The target is a PEP-utilising enzyme mobile domain-containing protein from Actinomycetes.

Target sequence: MNQSNDALPRAGAPDHRVRVLLSPDFDAVEPDEILVAPTTDPSWSSVMFISAALVVDIGSALSHAAVLARELGLPCVVNTRSGTRDLRTGDLVRVDGDAGTVTVLQRA

Starting nanobody, numbered sequentially: EVQLVESGGGLVQPGRSLTLSCAASGFTVSDAVMGWYRQAPGKQRELVAAIGRRGTLYADSVKGRFTISRDNAKNSIYLQMNSLRPEDTALYYCAAKRLSGPKVYWGQGTQVTVSS

Predicted starting complex, target first:
Amino acid sequence: MNQSNDALPRAGAPDHRVRVLLSPDFDAVEPDEILVAPTTDPSWSSVMFISAALVVDIGSALSHAAVLARELGLPCVVNTRSGTRDLRTGDLVRVDGDAGTVTVLQRA
Amino acid sequence: EVQLVESGGGLVQPGRSLTLSCAASGFTVSDAVMGWYRQAPGKQRELVAAIGRRGTLYADSVKGRFTISRDNAKNSIYLQMNSLRPEDTALYYCAAKRLSGPKVYWGQGTQVTVSS
């Protein structure tokens, strides 16, 4: 995870709270959270649709997570290895899918 | 103000077809990821189909039978439902996620009942 004192001005996308999930439990999520998961498959589609962004431990540009996120217009960072361990539900973060970064702005 | 208005639900026999419509206002459907969800009594709400800039997504249970489409001139999306089965019975919702922000907007739903 990255945290930078030289962060860009507040222009752009809103910052969001993290939701760490180990299984695709639609009832456990709120809209507009950052979904942090170990990996995804088609059963995660309902959760991903309402998410603000996706962060997965395992994946590549061709993985289910990346392909599905592109179809849904969802910013996505893959292959963090340890995102589900390093991020906590309630953390305020900024996800940049183009840069491949997750910046923790405030710990829960 | 963002609004989504579903229509086209009804009672049909198994094997028949229906077309659902969702008219959007307050945003342009081409600037959003649009989707159809459904919820049957006693079940969780599930994504049926979605359409965005790069393509479409379908639940495995409806693949080959349902088709989502978008008409930018009418600012609407549609769900063509063919070969309907009793298990497709549900309240169907239109949903939108604008590319400019993360908020999900929901319609009020339209009932589809498939019964002999």

All structures and binding outcomes here are model predictions, so experiments might show something different.

Q: How does the R54K+P102L variant bind compared with the starting design?

A: It is predicted to bind about the same, so the start remains the parent, the best design so far. In CDR2, lysine adds contact with target R70 but still puts like charges together. In CDR3, leucine keeps proline's contact with target H16 and loses D32 and A52.

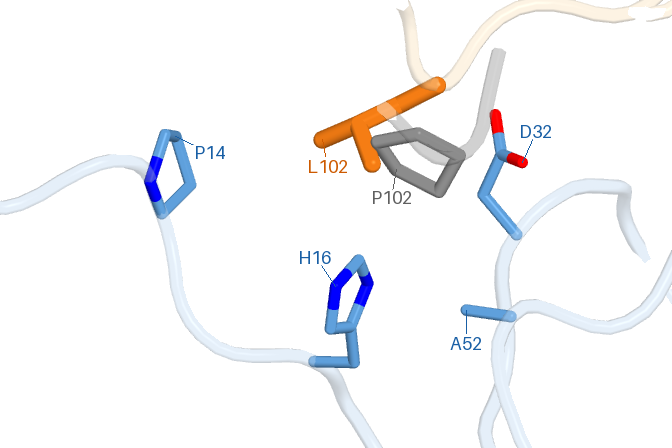
P102L near target H16, D32 and A52, with the old side chain gray, the new one orange and target residues blue. Only one of the repeated predictions is pictured each time, with dashes for its possible hydrogen bonds; the discussion ignores those that don't recur across predictions.

Q: Does the M34I variant hold onto the target as well as the parent?

A: Yes, about as well in the prediction, and the parent stays. Either CDR1 side chain only grazes target F49, though binder A95 loses its contact with that ring.

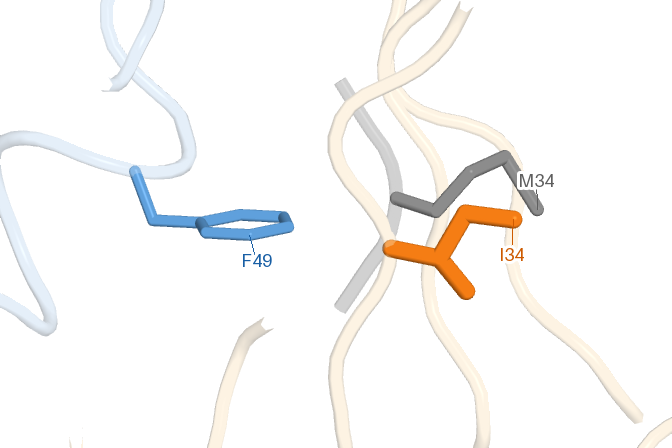
M34I beside target F49.

Q: Following G35I+K97Q, how does the binder compare with the parent?

A: Its predicted binding is worse. Binder G35 lay at the edge of target F49, and K97 in CDR3 hydrogen-bonded to the target's S51 backbone. The variant cannot be placed reliably, so crowding by isoleucine or loss of that bond are only possibilities.

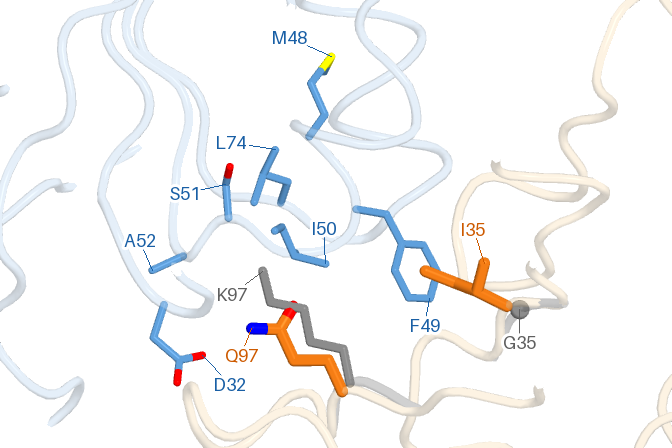
G35I+K97Q laid onto the parent's pose, near target F49, I50 and S51.

Q: What would you expect from G52L+A95L?

A: Expect far stronger binding, and this becomes the parent. In CDR2, glycine hardly reached target E71, whereas leucine rests against helix residues E71 and L72. Neighbouring binder R53 gains hydrogen bonds to the target's R70 and E71 backbone. In CDR3, L95 meets target F49 as alanine did. Filling space with nonpolar side chains plausibly helps, but this step isolates neither change.

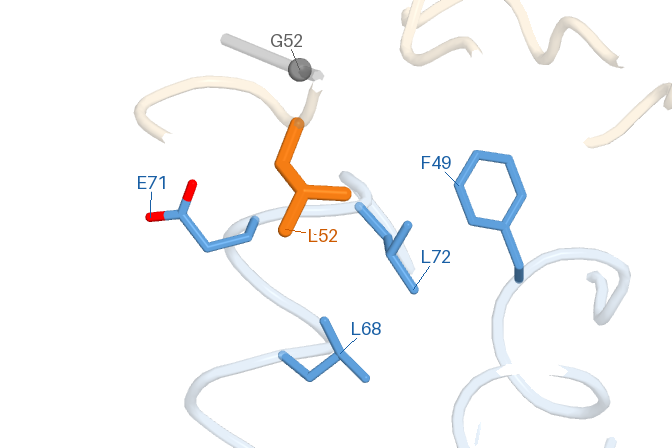
G52L among target F49, L68, E71 and L72.

Q: How does the V33I+R54Q variant bind relative to the parent?

A: It is computed to bind more weakly. In CDR1, isoleucine retains valine's contacts with target F49 and L72. In CDR2, glutamine keeps a backbone hydrogen bond to target E71 but gives up arginine's packing and salt bridge there. The lost charge pairing may contribute, though either change could be responsible.

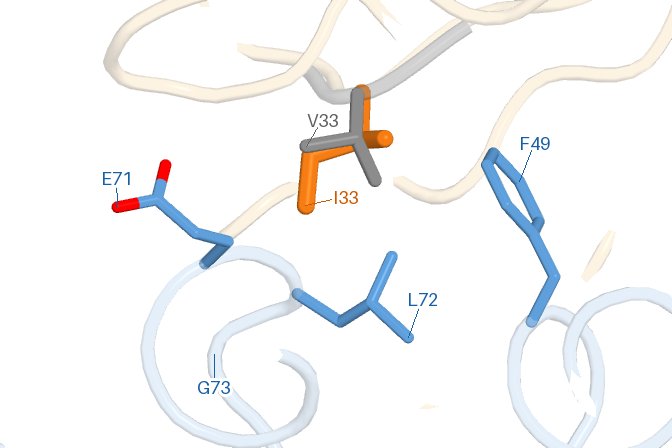
V33I near target F49, E71 and L72.

Q: Does the L99G variant grip the target as well as the parent?

A: No, its modelled grip is weaker. This CDR3 leucine only brushed target L72, and glycine makes no lasting contact. Binder R53 also loses its bonds to the target's R70 and E71 backbone, suggesting an indirect effect on CDR2.

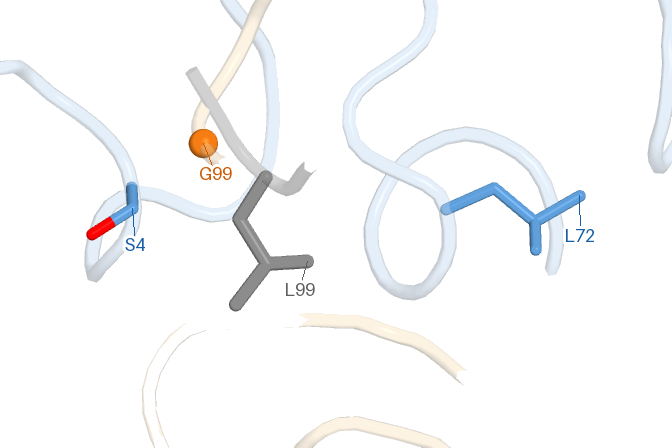
L99G with target S4 and L72.

Q: Following R53I, how does binding compare?

A: It is predicted to be better, and the change is kept. Isoleucine gives up arginine's bond to the target's R70 backbone but retains the packing and backbone pairing with E71. The binder backbone at I53 and G55 gains hydrogen bonds to that glutamate. A compact, branched side chain may settle CDR2 against the helix.

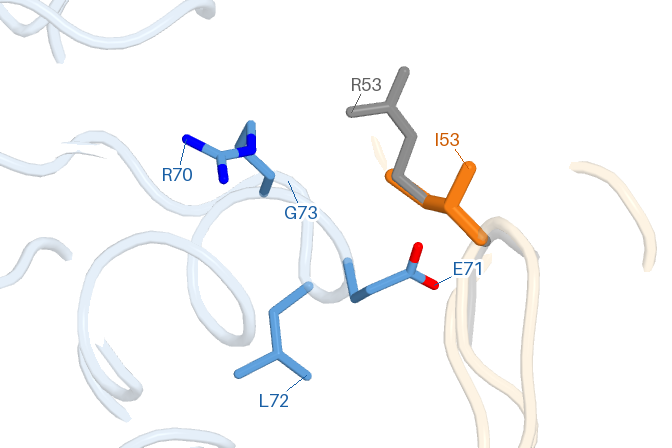
R53I beside target R70, E71 and L72.

Q: What would you expect if I53Y+G101Q were applied?

A: Expect far weaker binding. Tyrosine in CDR2 scarcely reaches target E71, and the hydrogen bonds to it from binder positions 53 and 55 disappear. In CDR3, G101 grazed target R10, while glutamine finds no steady partner. The CDR2 losses look the likelier cause, but this step alone cannot tell.

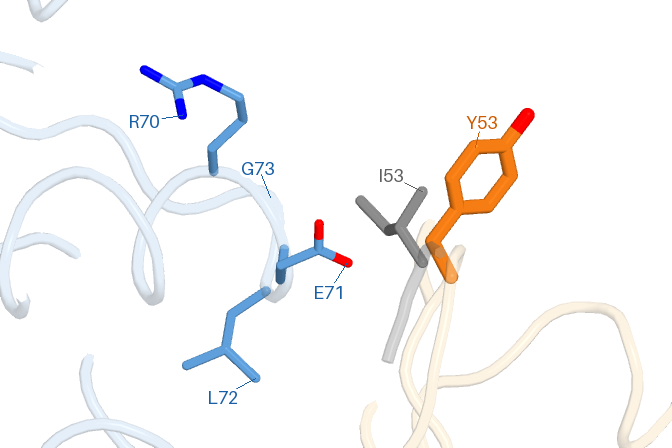
I53Y near target R70, E71 and L72.

Q: How does the L57Q+V104H variant bind compared with the parent?

A: It binds more weakly in the prediction. In CDR2, glutamine turns a faint contact with target S45 into a hydrogen bond. In CDR3, histidine keeps valine's contact with target I50 and bonds to D32 and the backbone from F49 to S51. However, binder K97 loses its bonds to that backbone, and binder G55 its bond to target E71. New polar contacts may not repay the bonds and water they displace.

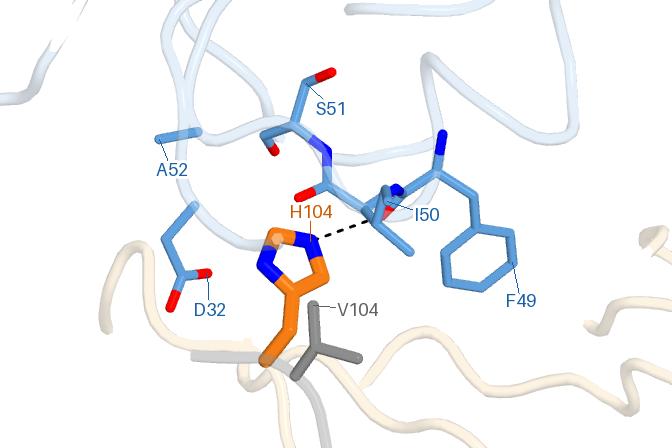
V104H among target D32, F49, I50 and S51.

Q: With I53Y alone, does the binder hold on as well as before?

A: No, its predicted hold is far weaker. Binder positions 53 and 55 again lose their hydrogen bonds to target E71, so tyrosine is enough to do the damage without G101Q. Its bulky ring may keep the CDR2 backbone from approaching closely.

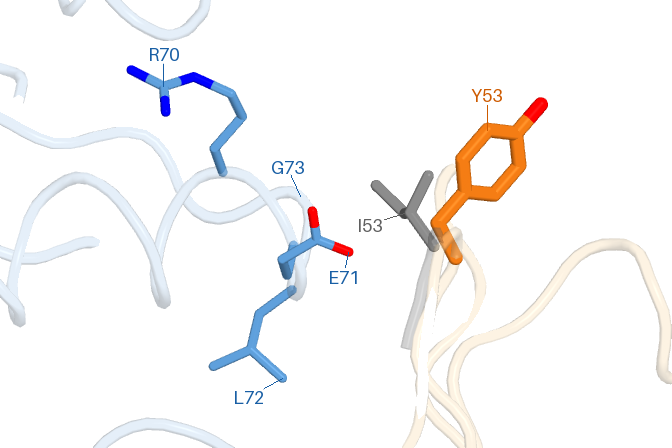
I53Y with target residues R70 to G73.

Q: Following L52W+I53N, how does the binder compare?

A: Its computed binding is far worse. Both parent residues lay against target E71. Tryptophan merely skims target L68 and E71, and asparagine has no stable contact. Even framework L47 loses its backbone bond to target S46, suggesting that a poor CDR2 fit disturbs the wider interface.

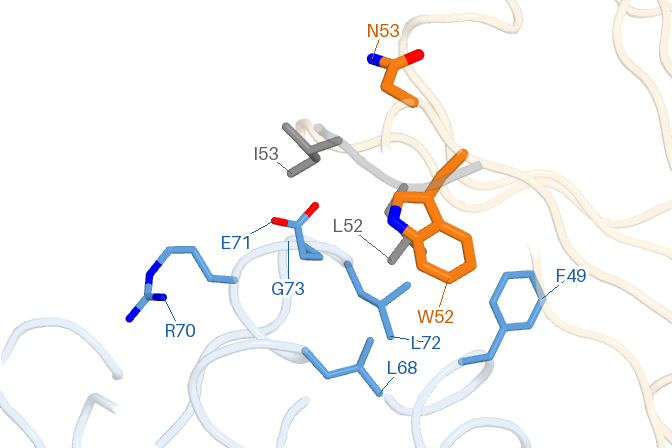
L52W+I53N near target F49, L68, E71 and L72.

Q: What would you expect from M34I on the current parent?

A: Expect roughly unchanged binding, so the parent stays. Binder P102 regains contact with target H16, but position 34 in CDR1 remains at the fringe of target F49 with either side chain.

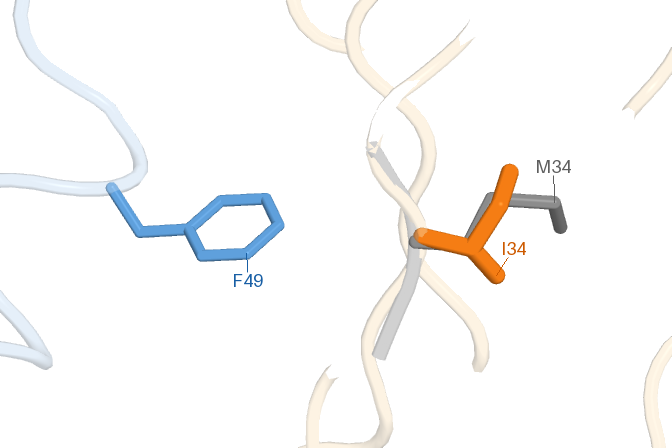
M34I next to target F49.

Q: How does the M34L+L95A variant bind relative to the parent?

A: It is predicted to bind more tightly, and both changes are kept. Leucine in CDR1 touches target F49 as lightly as methionine did, while alanine in CDR3 largely withdraws from it. Framework Y37 now meets that ring, binder A50 leaves it, and binder L52 regains target L72. The packing may have rearranged favorably, though neither change is tested alone.

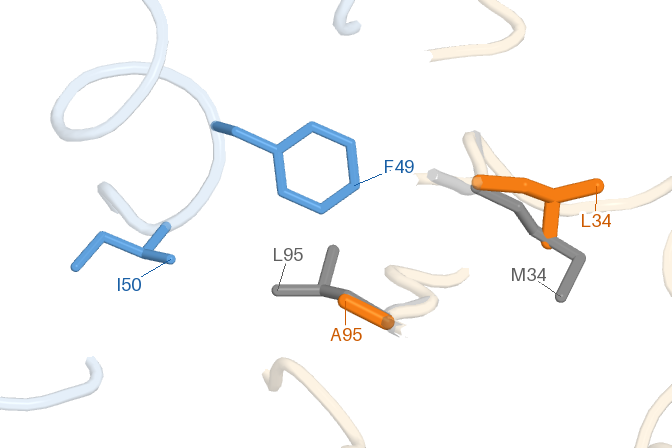
M34L+L95A near target F49 and I50.

Q: Does the I53K+G55M variant hold onto the target as well as the parent?

A: No, it is modelled to hold on far less well, and the binder shifts position. In CDR2, lysine loses isoleucine's contacts with target E71. Methionine leans on target R70 and E71 but lacks glycine's backbone hydrogen bond. A positive side chain near glutamate apparently cannot guarantee a good fit.

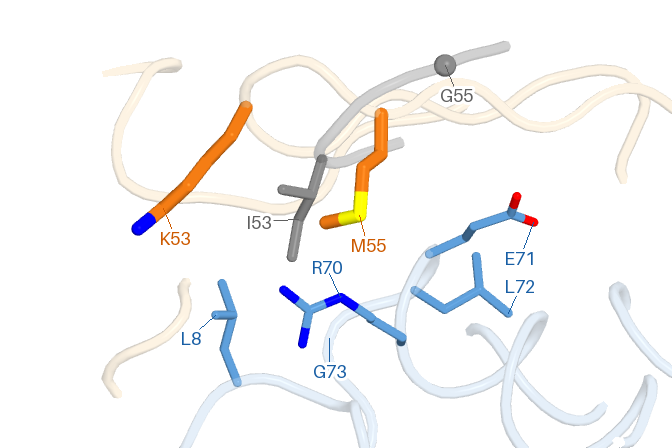
I53K+G55M with target R70, E71 and L72.

Q: Following L57H, how does binding compare with the parent's?

A: It is predicted to be worse. Both CDR2 side chains rest against target S45, so the local contacts do not explain the result. Binder G55 loses its bond to target E71, which may matter.

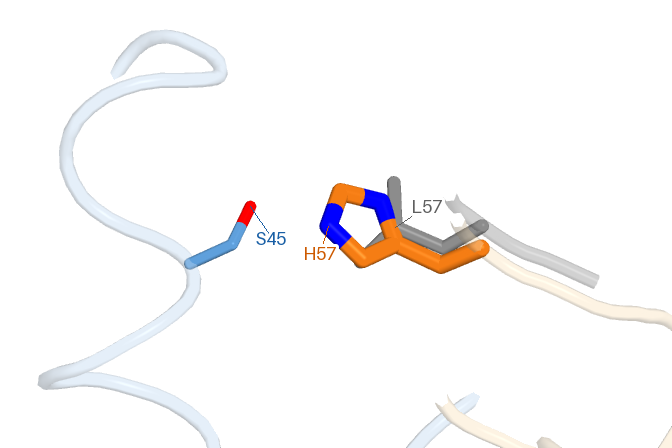
L57H beside target S45.

Q: What would you expect if L52N were applied?

A: Expect far weaker binding. This CDR2 leucine covered target L68, E71 and L72, whereas asparagine offers a hydrogen bond to the E71 backbone. The binder moves, and its I53 and R54 lose their bonds to that glutamate. The leucine-rich target patch seems to need a nonpolar partner.

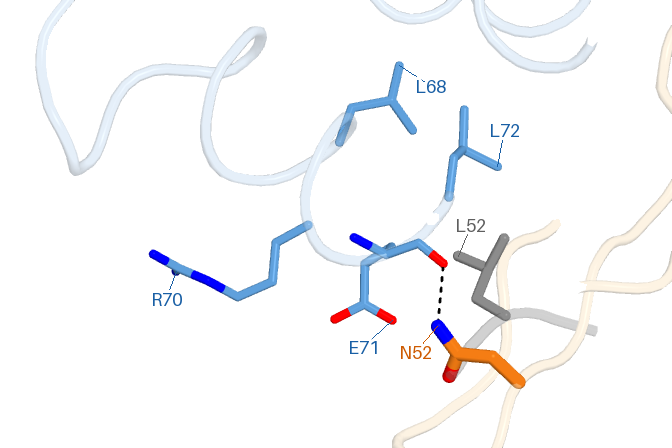
L52N among target L68, E71 and L72.

The best design overall comes from the M34L+L95A step and is predicted to bind far better than the start. It carries M34L+G52L+R53I, with position 95 back to alanine.

Final sequence: EVQLVESGGGLVQPGRSLTLSCAASGFTVSDAVLGWYRQAPGKQRELVAAILIRGTLYADSVKGRFTISRDNAKNSIYLQMNSLRPEDTALYYCAAKRLSGPKVYWGQGTQVTVSS

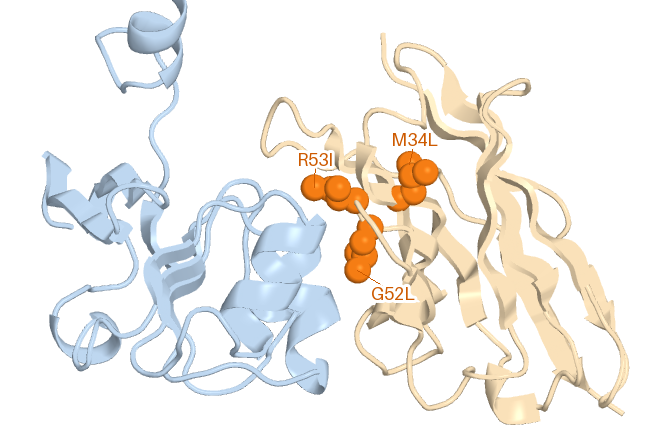
The final complex, with the target pale blue, the binder pale orange and side chains that differ from the start as orange spheres.

The predictions favor a CDR2 that fits closely against the target helix bearing L68, E71 and L72. In the binder, that means leucine at 52 for nonpolar packing, isoleucine at 53, and a backbone from 53 to 55 able to hydrogen-bond to target E71. R54, G55 and L57 are best retained on this evidence.

They also favor nonpolar and aromatic cover for target F26, F49 and I50, supplied by binder V33, Y37, L47, V104 and W106. Polar binder side chains add hydrogen bonds, Q44 to target D25 and D27, and K97 to the target's F49 and S51 backbone. These roles rest on the modelled structure, since none of those binder positions is changed alone. Alanine suffices at binder position 95.

The predictions disfavor asparagine at binder position 52, tyrosine at 53, histidine at 57 and glycine at 99. More broadly, they argue against gaining new contacts at the expense of existing backbone hydrogen bonds.